Binder design review for VasD from Paludibacterium

A valine near the end of a helix is the landmark of this site on VasD, a type VI secretion system protein from Paludibacterium. It belongs to a nonpolar patch with acidic residues nearby. The structures described here were computed, and every change in binding is a prediction, not a measurement.

Target sequence: MNSIRDNWLRLCASAAICLLLSACASGPSNANYLAIGTRNLNPDESGHPLSLVIHIVQLKQNQAFSRLTPADLTSGKSEKDLLSSEMIDSTELVLLPGSKSDINATISPDAKYIGVIGYFRQPDPYFWRLLFDADMVRVAGVNLLADRCFLRPTLPPRLDMPGQPKIFKPDCSMSSR

Starting minibinder, 75 residues: QSPDELLDEVLKEFEENGGKKRVKVGYRFKDGRDVEIRFSPDATDEQRKKFFDYVREDYPDDFKKLLKKVLAELQ

Structure prediction before any mutation:
Amino acid sequence: MNSIRDNWLRLCASAAICLLLSACASGPSNANYLAIGTRNLNPDESGHPLSLVIHIVQLKQNQAFSRLTPADLTSGKSEKDLLSSEMIDSTELVLLPGSKSDINATISPDAKYIGVIGYFRQPDPYFWRLLFDADMVRVAGVNLLADRCFLRPTLPPRLDMPGQPKIFKPDCSMSSR
Amino acid sequence: QSPDELLDEVLKEFEENGGKKRVKVGYRFKDGRDVEIRFSPDATDEQRKKFFDYVREDYPDDFKKLLKKVLAELQ
């Protein structure tokens, strides 16, 4: 029943499984968040460019994030309340017109998605937020361009969200000068 | 060289060299956007393939050029 060979085989099998799990582990990883703001970033009603607050959220699931509206962000509810159990963590960036923000973040192994929210004064109806696959962010970080009333996806490619058009055609006519 | 052959070469180079090097790639899209991509040494080959498959789908005009730039940084 308890031969030395049986125990040795069990130890070798357990070690092989542990090695495979370690090789496939998606433990905590560092990723770069790079955001570039244009000179016409987030203009006020007079056309003066303003700084932009960006939140980059780590998500276990994407349903609450995908259902967000611009009105939700001004409702007085916190992001934690809006995203509930889906949110793992949030990182804030402040982006000045004509500038770059470049930070490192640690991506939780539990994150399945990365959401990006721009707190525009007069947002485009659809492109004030973007959704990414967390594995692609683990590979290449997040690269964003923030311009006027929208976030333009660069890399990684964005995921589709219900109600967000597949064709990137932002409209800043309400905020343009 | 076909884009699929180039992708296979890039993935092979990451497997051989990516964990030993920090790979940064500057890239300018056709529409003039500039990015700086910092590839993680911790990513798996499966994750890298998934990333490039999505780039192929969403940025077909840039896919081959990006692969060439990545390959140059790995070598």

That valine, target Val139, initially met binder Phe39, Ala43 and Phe51. The binder's second strand ran past target Asn143 and Thr154, while its second helix covered target Met136 and Pro157. Each step mutated the best design so far.

Step 1 introduced F29Y and D31E, and next to the starting design the variant was predicted to bind about equally well. Tyrosine on the first strand lay against target Thr154 and Leu155, as phenylalanine had, and the longer loop acid kept the salt bridge to target Arg152. Neither conservative change was retained.

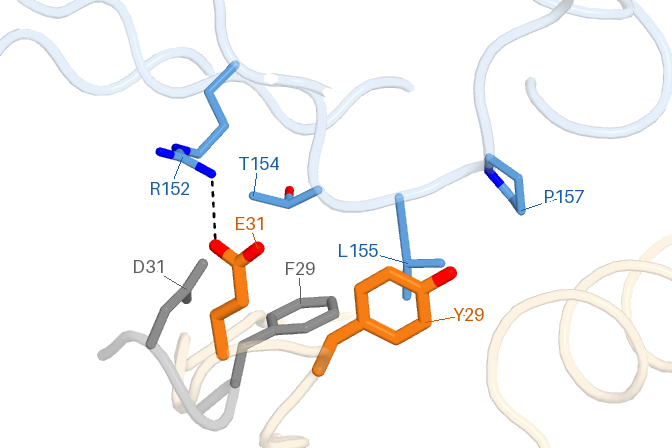
F29Y and D31E are shown with target Arg152, Thr154, Leu155 and Pro157, with old side chains gray, new ones orange and target residues blue. In every panel, a dashed line is a polar contact in that particular model; a bond that most other predictions lack is treated as absent in the text.

Once F39Y and Y54F were introduced in step 2, predicted binding weakened. Binder position 39, on the second strand, still touched target Val139, while helix position 54 traded target Leu159 for Leu155. Adding a hydroxyl beside the valine may have been costly, but so may removing the other. The starting design stayed.

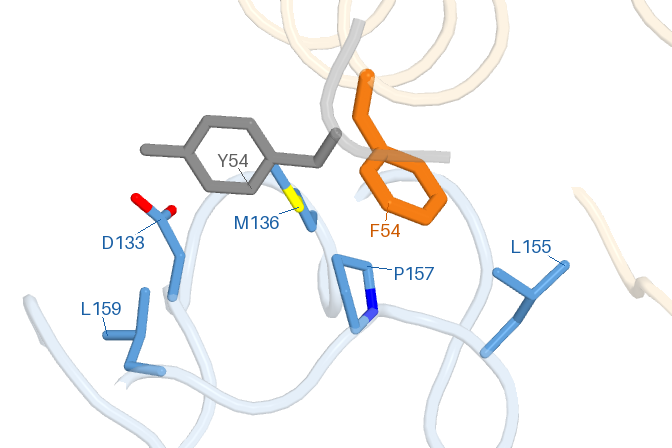
Y54F is shown with target Met136, Leu155, Pro157 and Leu159.

With R38S and Y54W in step 3, modelled binding appeared enhanced. On the second strand, serine gave up arginine's salt bridge to target Asp102 and gained a backbone hydrogen bond with target Ala140. Tryptophan kept target Met136 and Pro157 and reached Leu155 instead of Leu159. Its broader ring plausibly covered this nonpolar surface better, although either mutation could have been responsible. Both were carried forward.

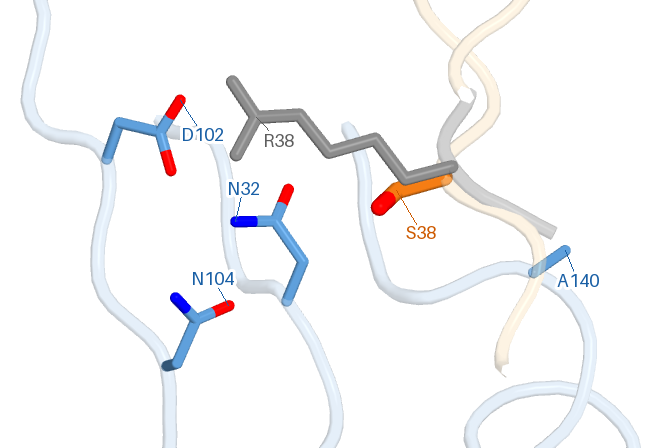
R38S is shown with target Asn32, Asp102 and Ala140.

Step 4 added R22L and E36Q, predicted as probably tighter than the best design so far. Binder loop position 22 exchanged a hydrogen bond to the backbone of target Asn30 for contact with target Ala31. On the second strand, glutamine kept the backbone bond to target Asn143, met target Leu34 and removed a negative charge near target Asp102. Relief of repulsion is a reasonable, unisolated explanation. Both mutations were kept.

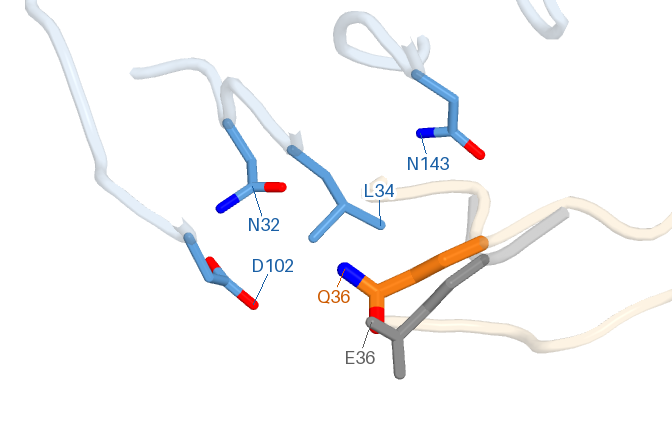
E36Q is shown with target Leu34, Asp102 and Asn143.

In step 5, the E13L and D42Q variant was predicted to bind about as well as the best design so far. Position 13, on the binder's first helix, had no lasting target contact either way. Loop residue Gln42 reproduced aspartate's contacts with target Ser29 and Asn30. The pair was not adopted.

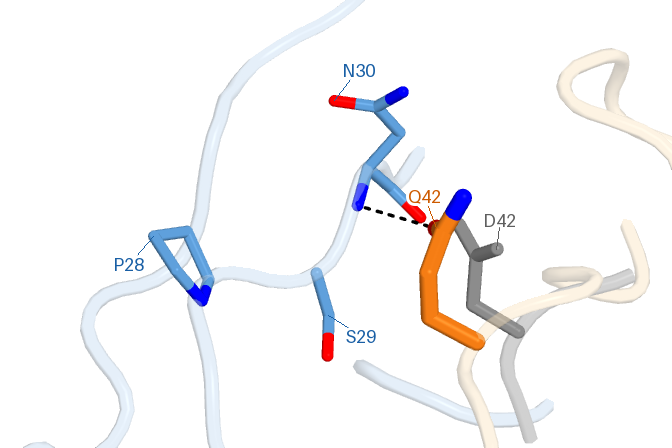
D42Q is shown with target Pro28, Ser29 and Asn30.

Once step 6 brought in K50R and F51L, the design became a much weaker binder in the prediction. On the second helix, arginine kept lysine's salt bridge to target Asp133 but lost the one to Asp135. Leucine still touched target Met136, Val139 and Ala140, but fell short of Leu155, which phenylalanine had reached. Either loss could have mattered, and both mutations were dropped.

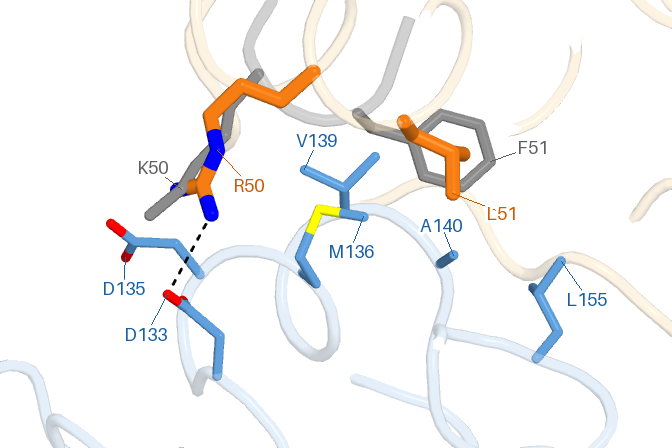
F51L and K50R are shown with target Asp133, Asp135, Met136, Val139 and Leu155.

In the presence of Q36S and S40T, step 7's computed binding appeared diminished. The short serine lost target Leu34. Threonine in the loop kept the backbone bond with target Val139, but its other hydrogen bond moved from target Asn30 to Arg138. Binder Leu22 also left target Ala31. Neither mutation was kept.

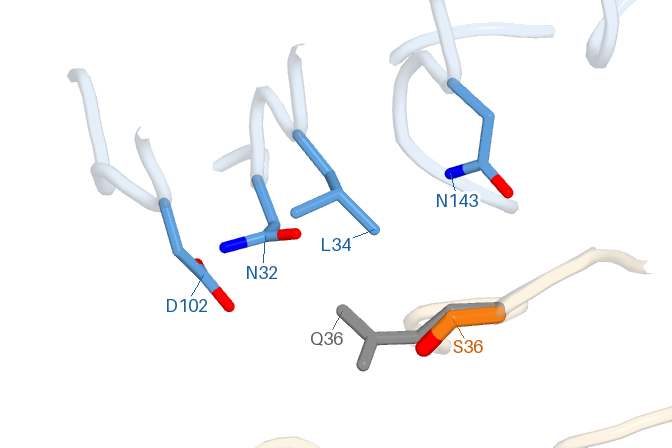
Q36S is shown with target Asn32, Leu34 and Asn143.

Step 8, Q36L with R48L, was predicted as probably looser and was set aside. Binder Leu36 preserved glutamine's contacts, but Leu48 on the second helix only grazed target Val139, where arginine had rested. Binder Asp42 also lost target Ser29 and Asn30, so the cost may have been spread over several positions.

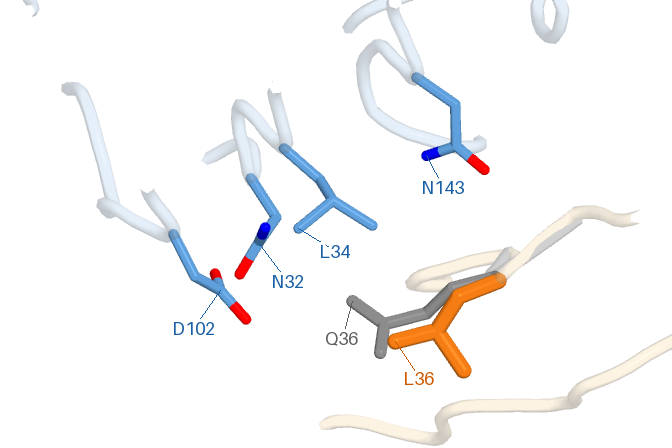
Q36L is shown with target Leu34, Asp102 and Asn143.

Next to the best design so far, step 9's I37A and S40Y variant had about the same predicted affinity. Alanine on the second strand largely withdrew from target Ala140 and Leu155. Tyrosine lost serine's hydrogen bonds but lay along target Asn30, Ala31 and Asn32 and bonded to Asn104. A gain may have offset a loss, and the pair was not retained.

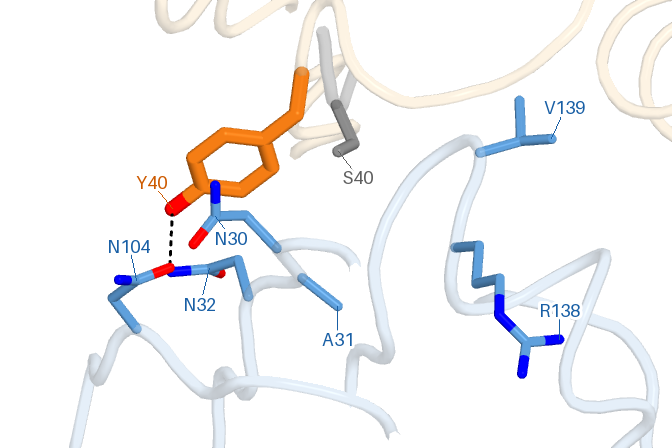
S40Y is shown with target Asn30, Ala31, Asn32 and Asn104.

After L22R and V35I in step 10, predicted binding became far weaker. The restored arginine left target Ala31 for the backbone of Asn30, and isoleucine on the second strand touched target Thr154 instead of Leu155. Binder Lys24 also lost its salt bridge to target Asp102. The nonpolar contacts surrendered may have been worth more than the recovered hydrogen bond. Both mutations were discarded.

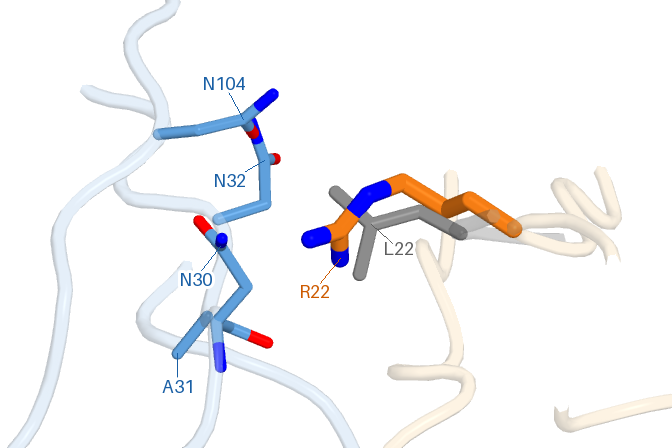
L22R is shown with target Asn30, Ala31 and Asn32.

With D42Q and A43L in step 11, modelled binding appeared greatly diminished. The binder shifted on the target, with Gln42 meeting target Gly27 in place of Ser29 and Asn30, and position 43 moving from target Val139 to Arg138. Since D42Q had been tolerated in step 5, the added bulk at loop position 43 was the likelier cause. Neither was kept.

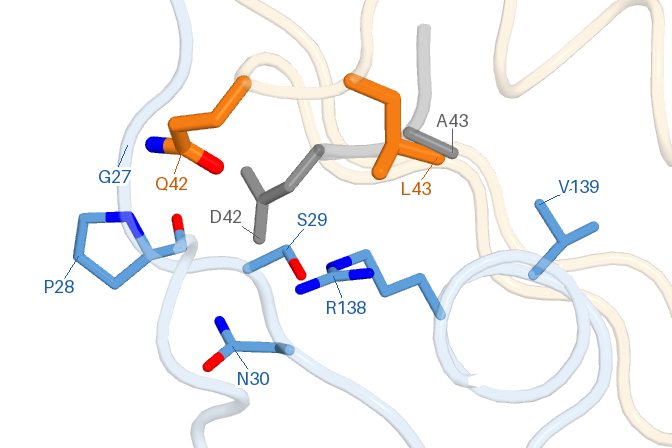
D42Q and A43L are shown with target Gly27, Ser29, Arg138 and Val139.

Step 12 paired Q36E with Q47R, probably much looser by prediction. Glutamate gained a salt bridge to target Lys100 but returned a negative charge near target Asp102. On the second helix, arginine replaced glutamine's hydrogen bond to target Asp135 with a salt bridge, while approaching target Arg138. Each attraction thus came with a likely repulsion, and the pair was dropped.

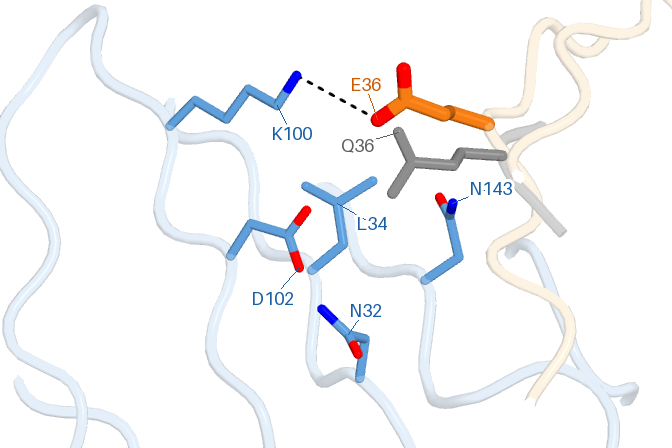
Q36E is shown with target Leu34, Lys100 and Asp102.

The S38Y and R48A variant of step 13 was computed to bind about as well as the best design so far. Tyrosine stayed against target Asn32 without serine's hydrogen bonds, and alanine scarcely reached target Val139. This suggested that neither those bonds nor binder Arg48 was indispensable. The design stayed as it was.

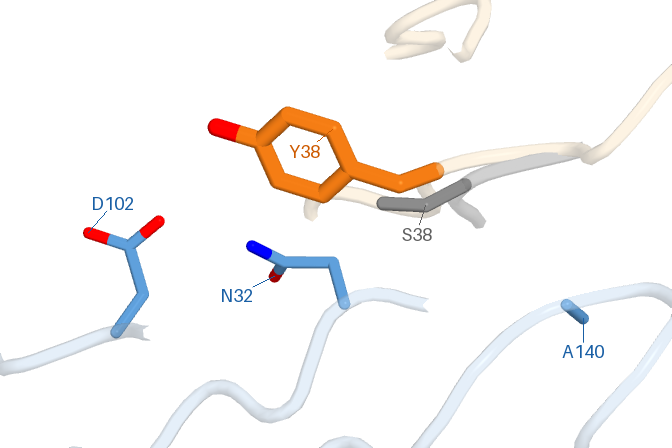
S38Y is shown with target Asn32, Asp102 and Ala140.

Once V35S and R48K entered in step 14, expected binding became much weaker. Serine only brushed target Leu155, where valine had made a nonpolar contact, whereas lysine kept arginine's contact with target Val139. With alanine already tolerated at binder position 48, losing the valine seemed the greater problem. Both mutations were rejected.

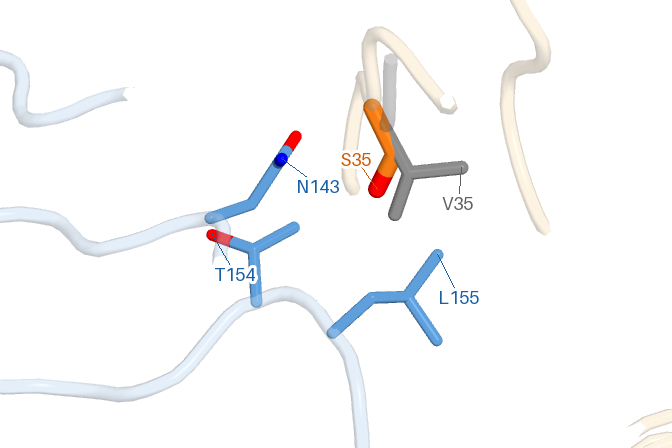
V35S is shown with target Asn143, Thr154 and Leu155.

In the presence of Q36E and Q47E, step 15's predicted binding appeared reduced. Binder Glu36 lost target Leu34 and sat near target Asp102, while binder Glu47 lost the hydrogen bond to target Asp135 but remained beside it. Both acids probably suffered from their acidic neighbours, and neither was retained.

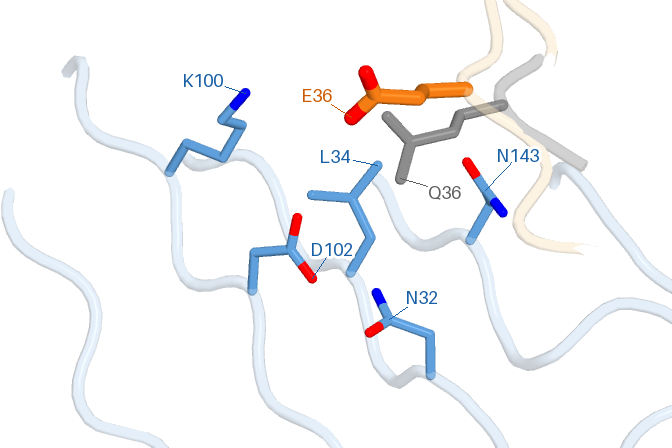
Q36E is shown with target Leu34, Asp102 and Asn143.

Step 16, V35Q with Q36W, was modelled as probably far looser and was discarded. Glutamine still touched target Leu155 but brought a polar group to a nonpolar partner. Tryptophan, despite its size, made only glancing contact with target Leu34 and Asn143, and the backbone bond to the latter disappeared. The larger side chains may have unseated the strand.

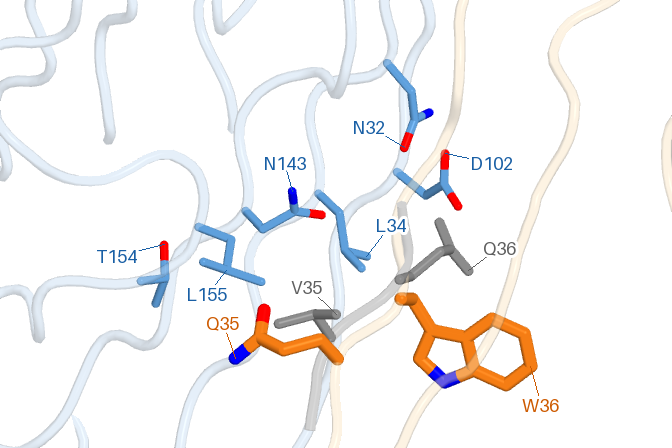
Q36W and V35Q are shown with target Leu34, Asn143, Thr154 and Leu155.

Next to the best design so far, step 17's Q36S and F51I variant was predicted to bind far worse. Serine kept target Leu34 this time and bonded to target Asn32, but isoleucine missed target Leu155, as leucine had in step 6. That recurrence pointed to the reach of the phenylalanine ring, without isolating it. The pair was dropped.

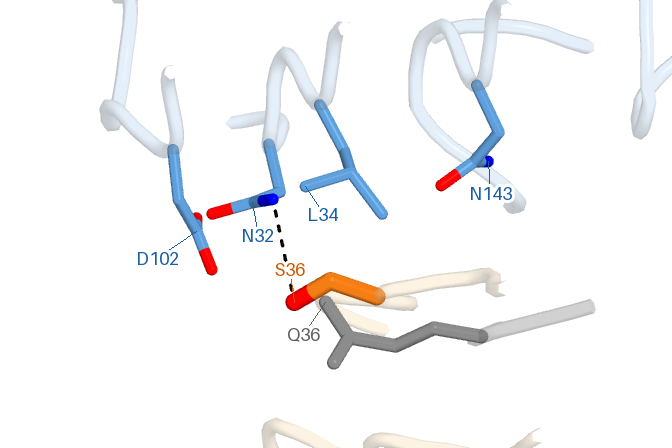
Q36S is shown with target Asn32, Leu34, Asp102 and Asn143.

Once S38K and R48L were introduced in step 18, predicted affinity fell sharply. Lysine replaced serine's hydrogen bonds with a salt bridge to target Asp102, while binder Lys24 lost its own, suggesting competition for one acid. Leucine again hardly met target Val139. Neither mutation was kept.

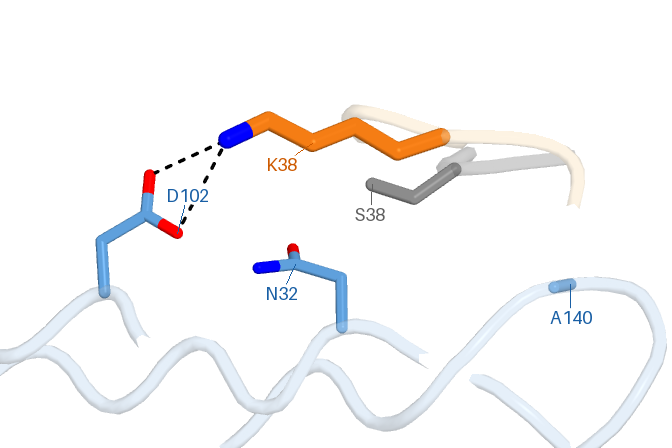
S38K is shown with target Asn32, Asp102 and Ala140.

The best design overall came from step 4 and carried R22L, E36Q, R38S and Y54W. It was predicted to bind far better than the start, with a confidently modelled interface.

Final sequence: QSPDELLDEVLKEFEENGGKKLVKVGYRFKDGRDVQISFSPDATDEQRKKFFDWVREDYPDDFKKLLKKVLAELQ

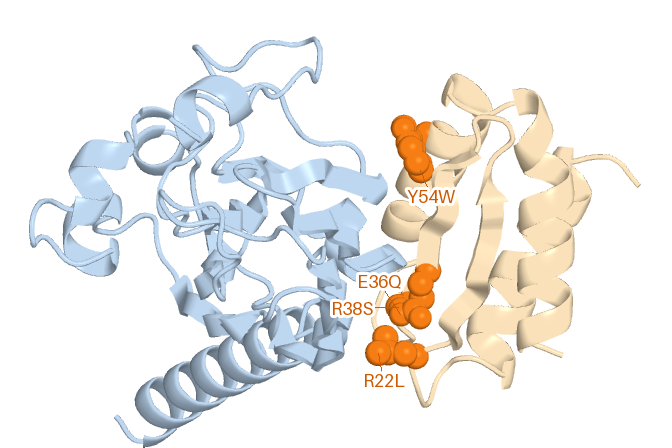
The final complex is shown with the target pale blue, the binder pale orange and the side chains that differ from the start as orange spheres.

The predictions favored nonpolar cover for target Met136, Val139, Ala140, Leu155 and Pro157, supplied by aromatic Phe51 and Trp54 on the binder's helix, compact Val35 on its strand and small Ala43 in the loop between. Binder positions 36, 38 and 40 added backbone hydrogen bonds, with neutral glutamine preferred at 36 and uncharged serine or tyrosine accepted at the other two. Around this core, binder Leu22 met target Ala31, binder Gln47 bonded to target Asp135, and binder Lys24 and Lys50 paired with the target's aspartates.

Because mutations came in pairs, these individual preferences remain inferences. On the binder, the predictions argued against acid at 36, either charge at 47, a long positive side chain at 38, polar or larger residues at 35, bulk at 43 and aliphatic replacements for Phe51. They favored keeping the nonpolar contacts and neutral hydrogen bonding groups over adding salt bridges near like charges.